Changes to a minibinder against TsaE

The target was the tRNA threonylcarbamoyladenosine biosynthesis protein TsaE from Candidatus Zambryskibacteria.

Target sequence: MKATVVVLQGELGSGKTAFAKALGKMMGINEHIVSPTFVIMKSYNIDWKGFKKLIHVDAYRIESESELLNLGWNELVENPQHLILIEWPERVEGILPKDSRRIFFKHEI

Starting binder: ERLIIKFQYLDEDGDERSRELVVDINLSPEEINEAAKEIVEDLFGELDEDDDDLVAAELFAIALIYAPLEEKEEQ

Predicted starting complex, target first:
Amino acid sequence: MKATVVVLQGELGSGKTAFAKALGKMMGINEHIVSPTFVIMKSYNIDWKGFKKLIHVDAYRIESESELLNLGWNELVENPQHLILIEWPERVEGILPKDSRRIFFKHEI
Amino acid sequence: ERLIIKFQYLDEDGDERSRELVVDINLSPEEINEAAKEIVEDLFGELDEDDDDLVAAELFAIALIYAPLEEKEEQ
Repeated sequence: MKATVVVLQGELGSGKTAFAKALGKMMGINEHIVSPTFVIMKSYNIDWKGFKKLIHVDAYRIESESELLNLGWNELVENPQHLILIEWPERVEGILPKDSRRIFFKHEI
Repeated sequence: ERLIIKFQYLDEDGDERSRELVVDINLSPEEINEAAKEIVEDLFGELDEDDDDLVAAELFAIALIYAPLEEKEEQ
């Protein structure tokens, strides 16, 4: 069993951060959730559908997959109690699980 | 103006599946909730709690309810 990885794709202002905030509120997270652009990832303790941690990753500033690996990505994805949200996956696609779920957000005029 | 939300995942057989919602983001919260109920009932009508798709369906339902509210907080 492995972590559940959910990839959030879309332009700035497309709904990604609001989705993460809403999900956090539903899970009972009392902290204000913001995209962790500068620190790359932040963990929250939860108790939802068997998940014990919500891990929010923002790969916008990552230049190579090695940076995410050095933060312990492989260990994070091997724990089935982890729910991982990742924004801006483009530079780390090669290390994302193949069974990652993807949510695409697009404004259309 | 519309918000398009697409969920894409692999089912237990390894086949790609996707579900898509198109939402007029000018709808009231009540109108969005009614549209979401219809879509969730359509999606969940063939799912139970043990189905592999349940997590995706719940994330889809959350996206239906909350994504239209984000617009004021974005750059």

All structures and binding effects described here came from computational prediction, not from experiments.

The first trial put tryptophan in place of the binder's Gln8 and leucine in place of Ala63. Gln8 had made a backbone hydrogen bond with target Arg102 and rested on Phe104, while Ala63 lay against target Phe19. The pair was predicted to be deleterious. No reliable pose emerged; either larger side chain may have crowded the interface.

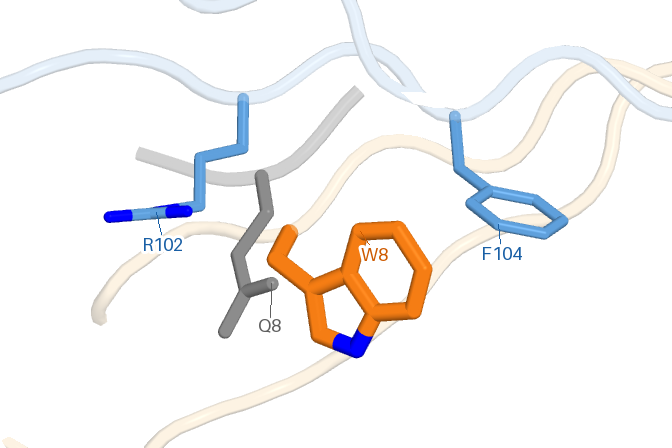
Tryptophan in place of Gln8 near Arg102 and Phe104, with the old side chain gray, the new one orange and target residues blue. Throughout, dashed lines are the polar contacts of just the one model drawn; the description keeps to bonds found in a majority of the models.

The second trial used aspartate in place of Glu58, methionine in place of Leu59 and serine in place of Glu70. The originals had contacted target Lys49 (through a salt bridge), Leu23 and Ala18, respectively. The predicted effect was neutral, so the starting binder remained the working design. The variant's placement was too uncertain to interpret.

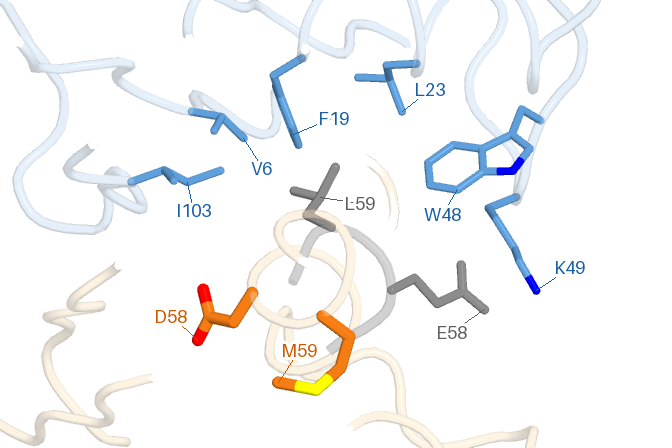
Binder Asp58 and Met59 overlaid near target Leu23, Trp48 and Lys49.

Next came tyrosine in place of Lys6, threonine in place of Glu58 and aspartate in place of Glu73. Lys6 had paired backbones with target Phe104, Glu58 had bridged to target Lys49, and Glu73 had no stable partner. Computed binding held level. In a shifted pose, Tyr6 kept the pairing and reached target Lys106, while Thr58 and Asp73 made no lasting contact. Gains may have offset the lost salt bridge.

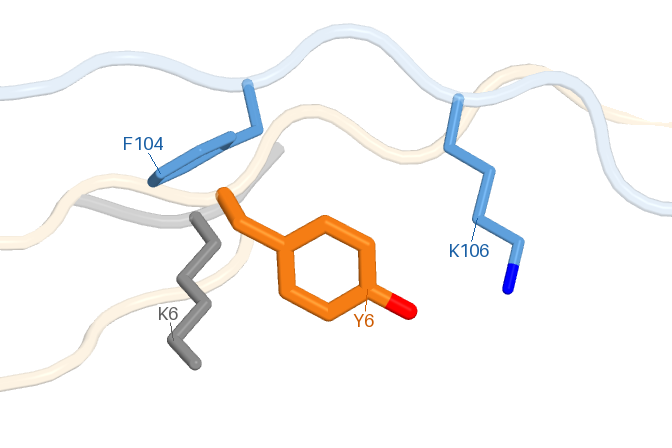
Binder Tyr6 beside target Phe104 and Lys106.

The fourth trial placed leucine at Ile4, valine at Tyr66 and glutamine at the unengaged Glu73. Ile4 had bonded to the backbone of target Lys106 and touched Glu108; Tyr66 had covered target Ala22. The outcome was predicted to be neutral. The binder shifted, Leu4 retained its contacts, and Val66 met target Ala18, Phe19 and Ala22, additions that brought no evident benefit.

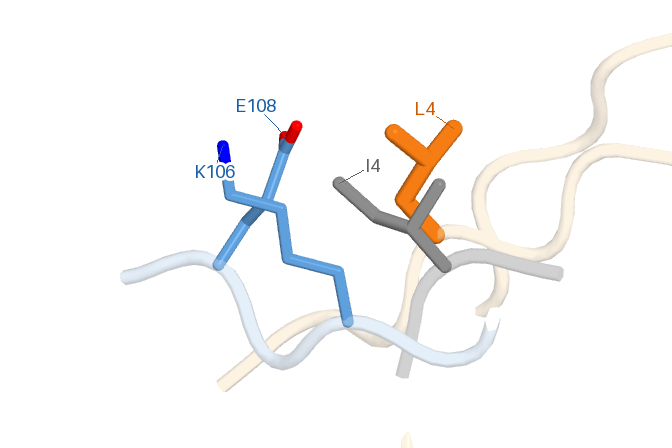
Binder Leu4 beside target Lys106 and Glu108.

The fifth had phenylalanine in place of both Lys6 and Ile62, and isoleucine in place of Gln8. Lys6 and Gln8 had flanked target Phe104, and Ile62 had touched target Met26. Computed binding went down. Without a dependable pose, no single change could be blamed.

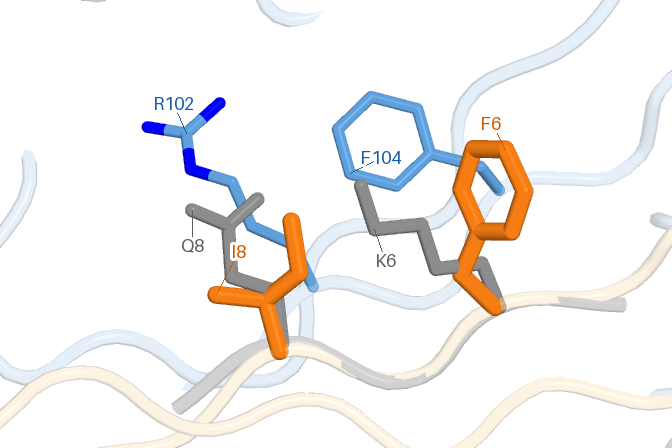
Binder Phe6 and Ile8 near target Arg102 and Phe104.

Phenylalanine in place of Ile62, the neighbor of target Met26, then returned with arginine in place of Glu74, which had grazed target Thr17. Predicted binding hardly moved. In an altered pose, Phe62 had no steady partner and Arg74 only brushed target Gly13 and Thr17. Phe62 alone therefore probably did not explain the previous decline.

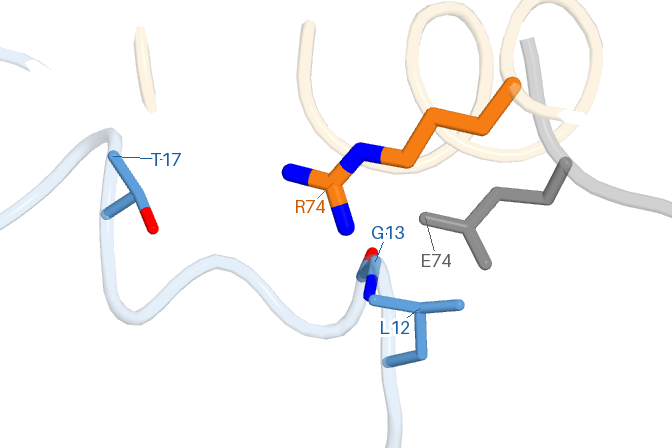
Binder Arg74 near target Gly13 and Thr17, with the earlier binder overlaid.

The seventh trial combined histidine in place of Gln8, leucine in place of Ile62 and arginine in place of Glu74. The old residues had sat by target Arg102 and Phe104, Met26, and Thr17, respectively. The set was predicted to be neutral, and the model could not place the variant securely.

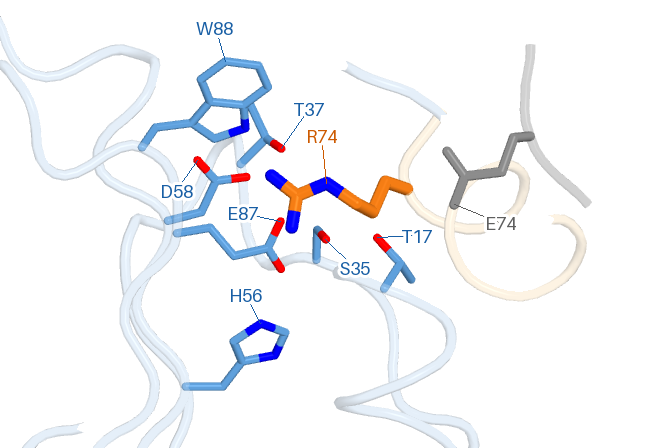
Binder Arg74 overlaid near target Thr17, Ser35 and Glu87.

The eighth put glutamine in place of Glu58 and methionine in place of Glu70, the partners of target Lys49 and Ala18. Computed binding stayed about the same. Neither new residue held a contact, but the binder moved, bringing its Leu43 to target Arg101 and its Phe44 to target Trp48, perhaps in compensation.

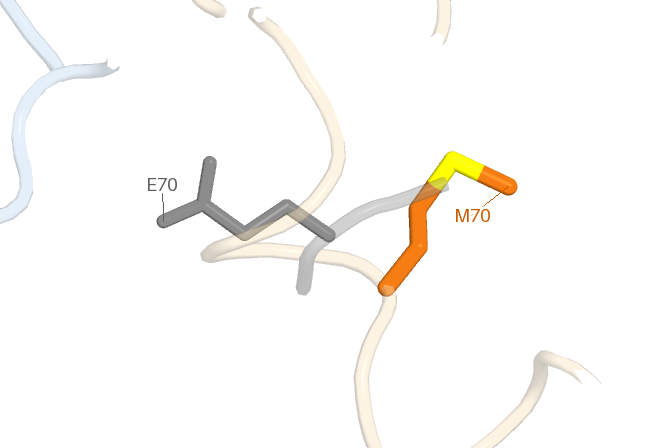
Binder Met70 with the earlier binder overlaid and no target residue close enough to draw.

In the ninth, leucine stood in place of Ile4, which had lain along target Lys106 and Glu108, and glutamine in place of Glu74, which had skimmed target Thr17. The prediction was again neutral. Leu4 kept the backbone bond and leaned on both neighbors, while Gln74 grazed target Gly13. Such conservative changes probably altered little chemistry.

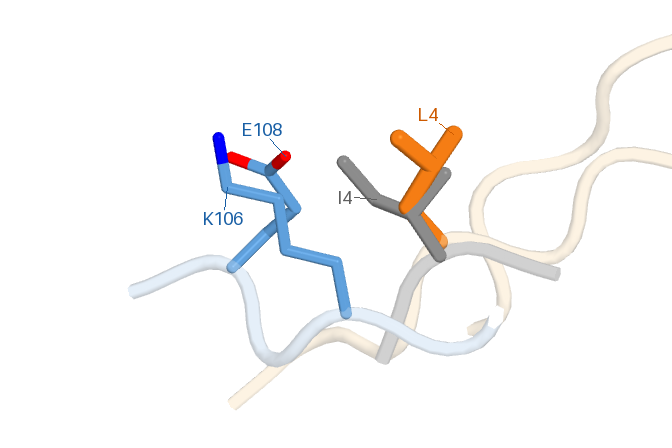
Binder Leu4 alongside target Lys106 and Glu108.

The tenth introduced leucine in place of both Glu58 and Glu74, and valine in place of Glu73. Of these, only Glu58 had a firm partner, target Lys49. Trading three acids for hydrophobic residues was predicted to be neutral, with no trustworthy pose to explain why.

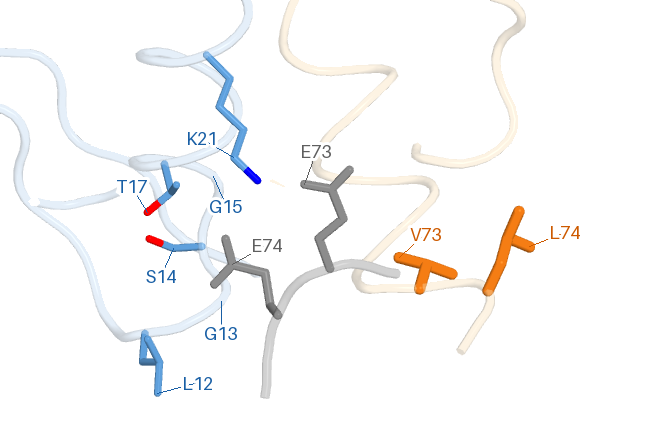
Binder Val73 and Leu74 overlaid near target Gly13, Thr17 and Lys21.

The eleventh used phenylalanine in place of Leu3, which had brushed target Ser14, Lys106 and His107, and glutamine in place of Leu59, which had rested on target Leu23. Computed binding was essentially unchanged. The pose moved, Phe3 settled against His107, and polar Gln59 only skimmed target Ala22 and Lys25. Better packing at one site may have balanced poorer packing at the other.

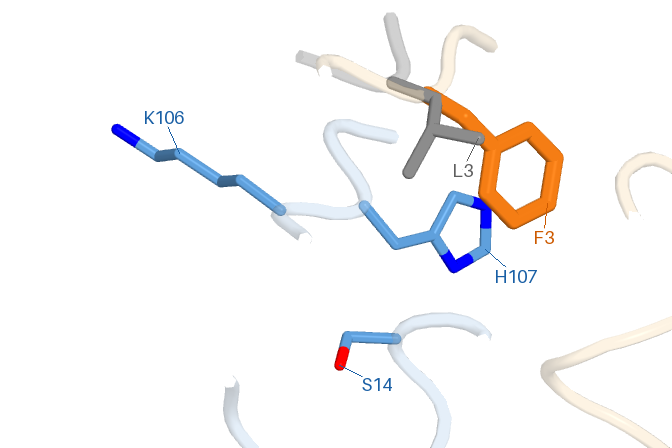
Binder Phe3 near target Ser14, Lys106 and His107.

The twelfth put lysine in place of Leu3, glutamate in place of Ile4 and leucine in place of Glu74. Leu3 and Glu74 had made only glancing contacts, while Ile4 had bonded to target Lys106 and touched Glu108. This variant was predicted to bind more weakly. Its pose was uncertain, though Glu4 might have been repelled by Glu108.

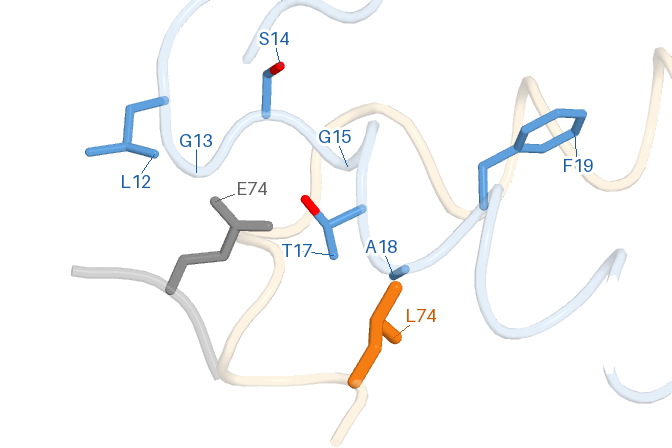
Binder Leu74 overlaid near target Gly15, Thr17 and Ala18.

The thirteenth had proline in place of Leu3, phenylalanine in place of Leu10 and glutamine in place of Glu70. These had lain near target His107, Asp99 and Ala18, respectively. The modelled interface deteriorated, and no convincing pose was found. Proline lacks a backbone amide hydrogen and may have disrupted the binder's strand, although its effect was not isolated.

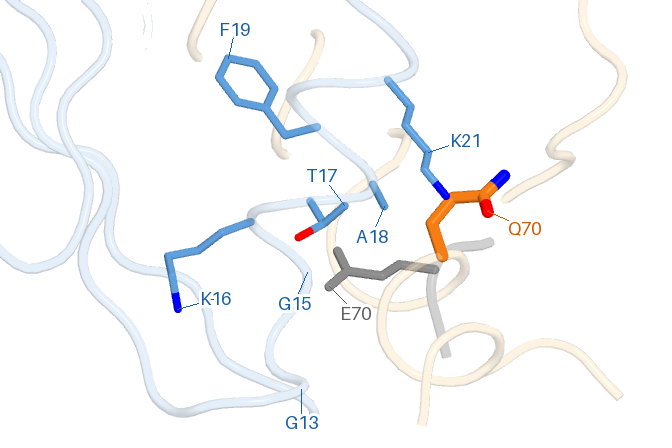
Binder Gln70 near target Thr17, Ala18 and Lys21.

The fourteenth placed leucine at both Gln8, which had contacted target Arg102 and Phe104, and Glu71, which had no steady partner. Computed binding went up sharply, and both changes entered the working design. Leu8 kept the backbone bond and nestled against Arg102 and Phe104, while Leu71 covered target Ala18 and His107. Binder Phe7 and Tyr9 lost contacts with target Ile103 and Arg101. Either leucine could have helped by burying nonpolar surface. Shape may also have mattered, since variants carrying tryptophan or isoleucine at position 8 had fared worse.

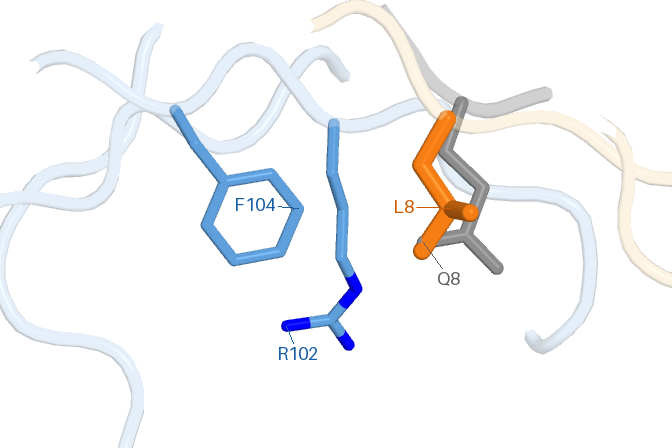
Binder Leu8 beside target Arg102 and Phe104.

On that design, the fifteenth trial put methionine in place of Leu3, threonine in place of Ile4 and arginine in place of Lys6. The old residues had lain against target His107, Lys106 and Glu108, and Phe104, respectively. The modelled interface improved, and all three were carried forward. Both backbone pairings survived, although Met3 and the new Thr4 packed less than their predecessors. Binder Asp53 and Val55 gained contacts with target Arg101 and Thr4, while binder Glu58 lost its salt bridge. Threonine favors strands and may have steadied this one, but the contacts did not clearly explain the gain.

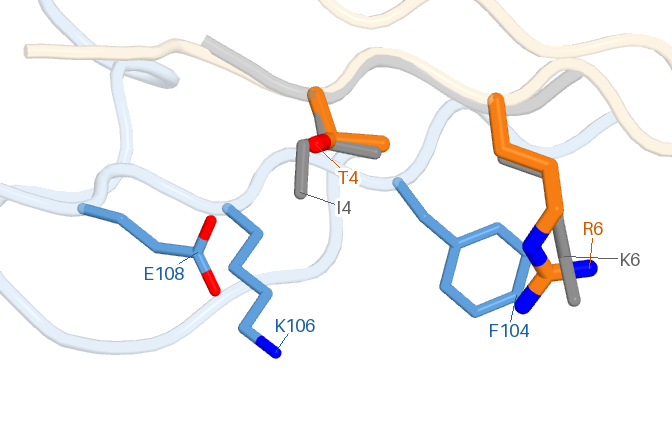
Binder Thr4 and Arg6 along target Phe104, Lys106 and Glu108.

The sixteenth used lysine in place of Asp52, which had grazed target Arg101, and alanine in place of Glu58, which now lay against target Trp48 and Lys49. The variant was predicted to bind far more weakly and had no reliable pose. Positive charge near Arg101, lost packing at position 58, or both could have been responsible.

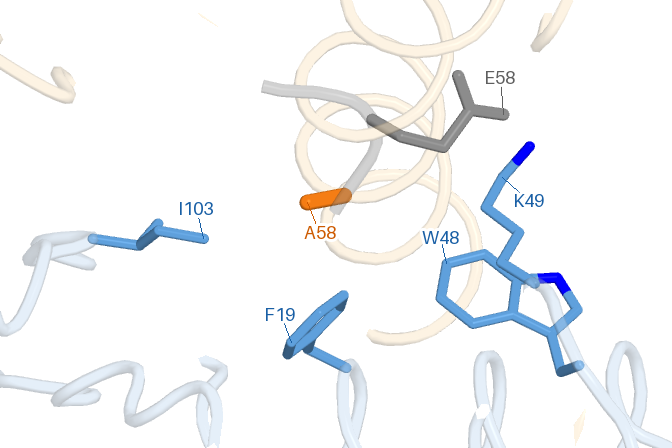
Binder Ala58 overlaid near target Trp48 and Lys49.

The seventeenth put glutamate in place of Asp53, which had formed a salt bridge with target Arg101, and glutamine in place of Glu58, beside target Trp48 and Lys49. Computed binding went down steeply. Gln58 kept both contacts, but Glu53 lost Arg101, and binder Val55 left target Thr4. The longer acid may have fitted poorly, though removing the charge at position 58 could also have contributed.

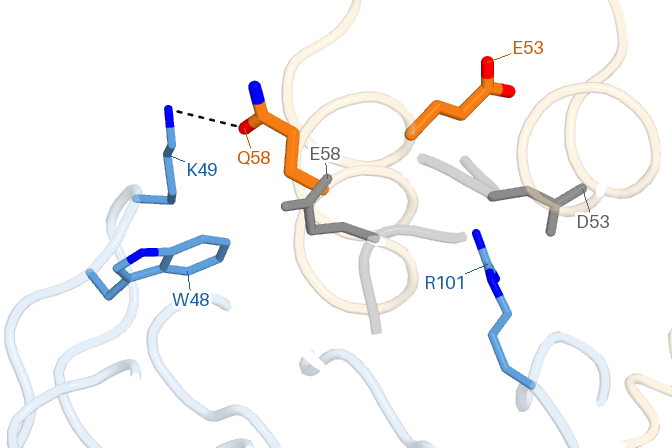
Binder Glu53 and Gln58 near target Trp48, Lys49 and Arg101.

The eighteenth had alanine in place of Glu58, again the neighbor of target Trp48 and Lys49, and isoleucine in place of Leu59, which had packed among target Val6, Phe19, Leu23 and Trp48. The pair was predicted to be strongly deleterious, and the pose became uncertain. Isoleucine branches near the backbone and may have suited that pocket badly, but Ala58 was an equally plausible cause.

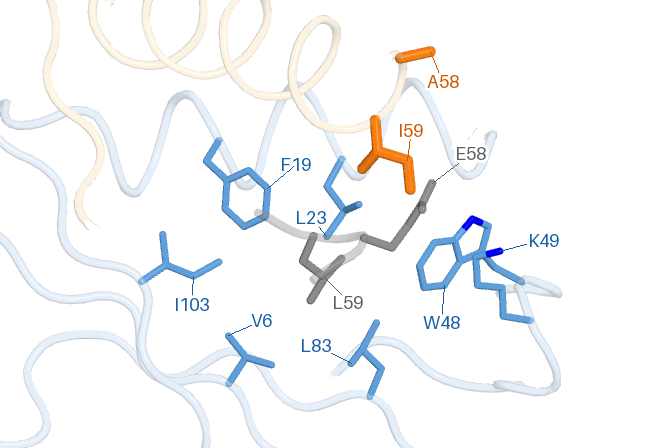
Binder Ala58 and Ile59 overlaid near target Phe19, Leu23, Trp48 and Lys49.

The best design overall came from the fifteenth trial and carried Met3, Thr4, Arg6, Leu8 and Leu71. It had a confidently modelled interface and was predicted to bind far more tightly than the start.

Final binder: ERMTIRFLYLDEDGDERSRELVVDINLSPEEINEAAKEIVEDLFGELDEDDDDLVAAELFAIALIYAPLELKEEQ

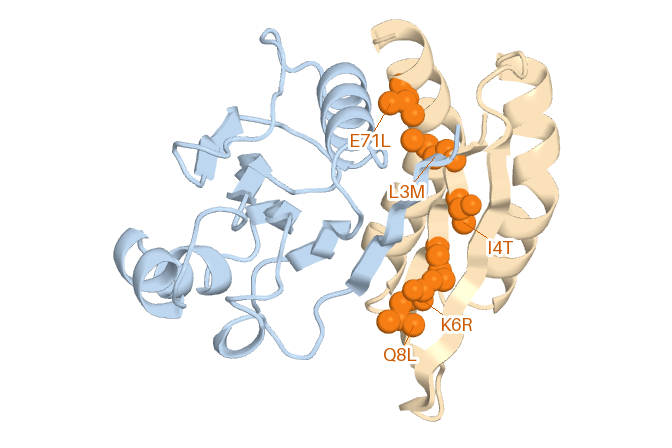
The final complex, with the target pale blue, the binder pale orange and changed side chains as orange spheres.

The predictions favored a binder strand whose residues 2, 4, 6 and 8 paired backbones with target Glu108, Lys106, Phe104 and Arg102, with threonine, arginine and leucine at the last three positions. They also favored a nonpolar helix face, with Leu59, Ile62, Ala63, Tyr66 and Ala67 covering the patch around target Phe19, Leu23 and Met26, and Leu71 against target Ala18 and His107. Acids bordered that face: Asp53 met target Arg101, Glu58 lay on Trp48 and Lys49, and Glu70 and Glu74 bridged to Lys25 and Lys21.

The predictions disfavored variants with proline or lysine at binder position 3, glutamate at 4, or tryptophan or isoleucine at 8. In the improved design, they strongly disfavored replacing Glu58 together with Asp52, Asp53 or Leu59. Because every trial combined changes, these preferences applied to combinations and remained uncertain for individual residues.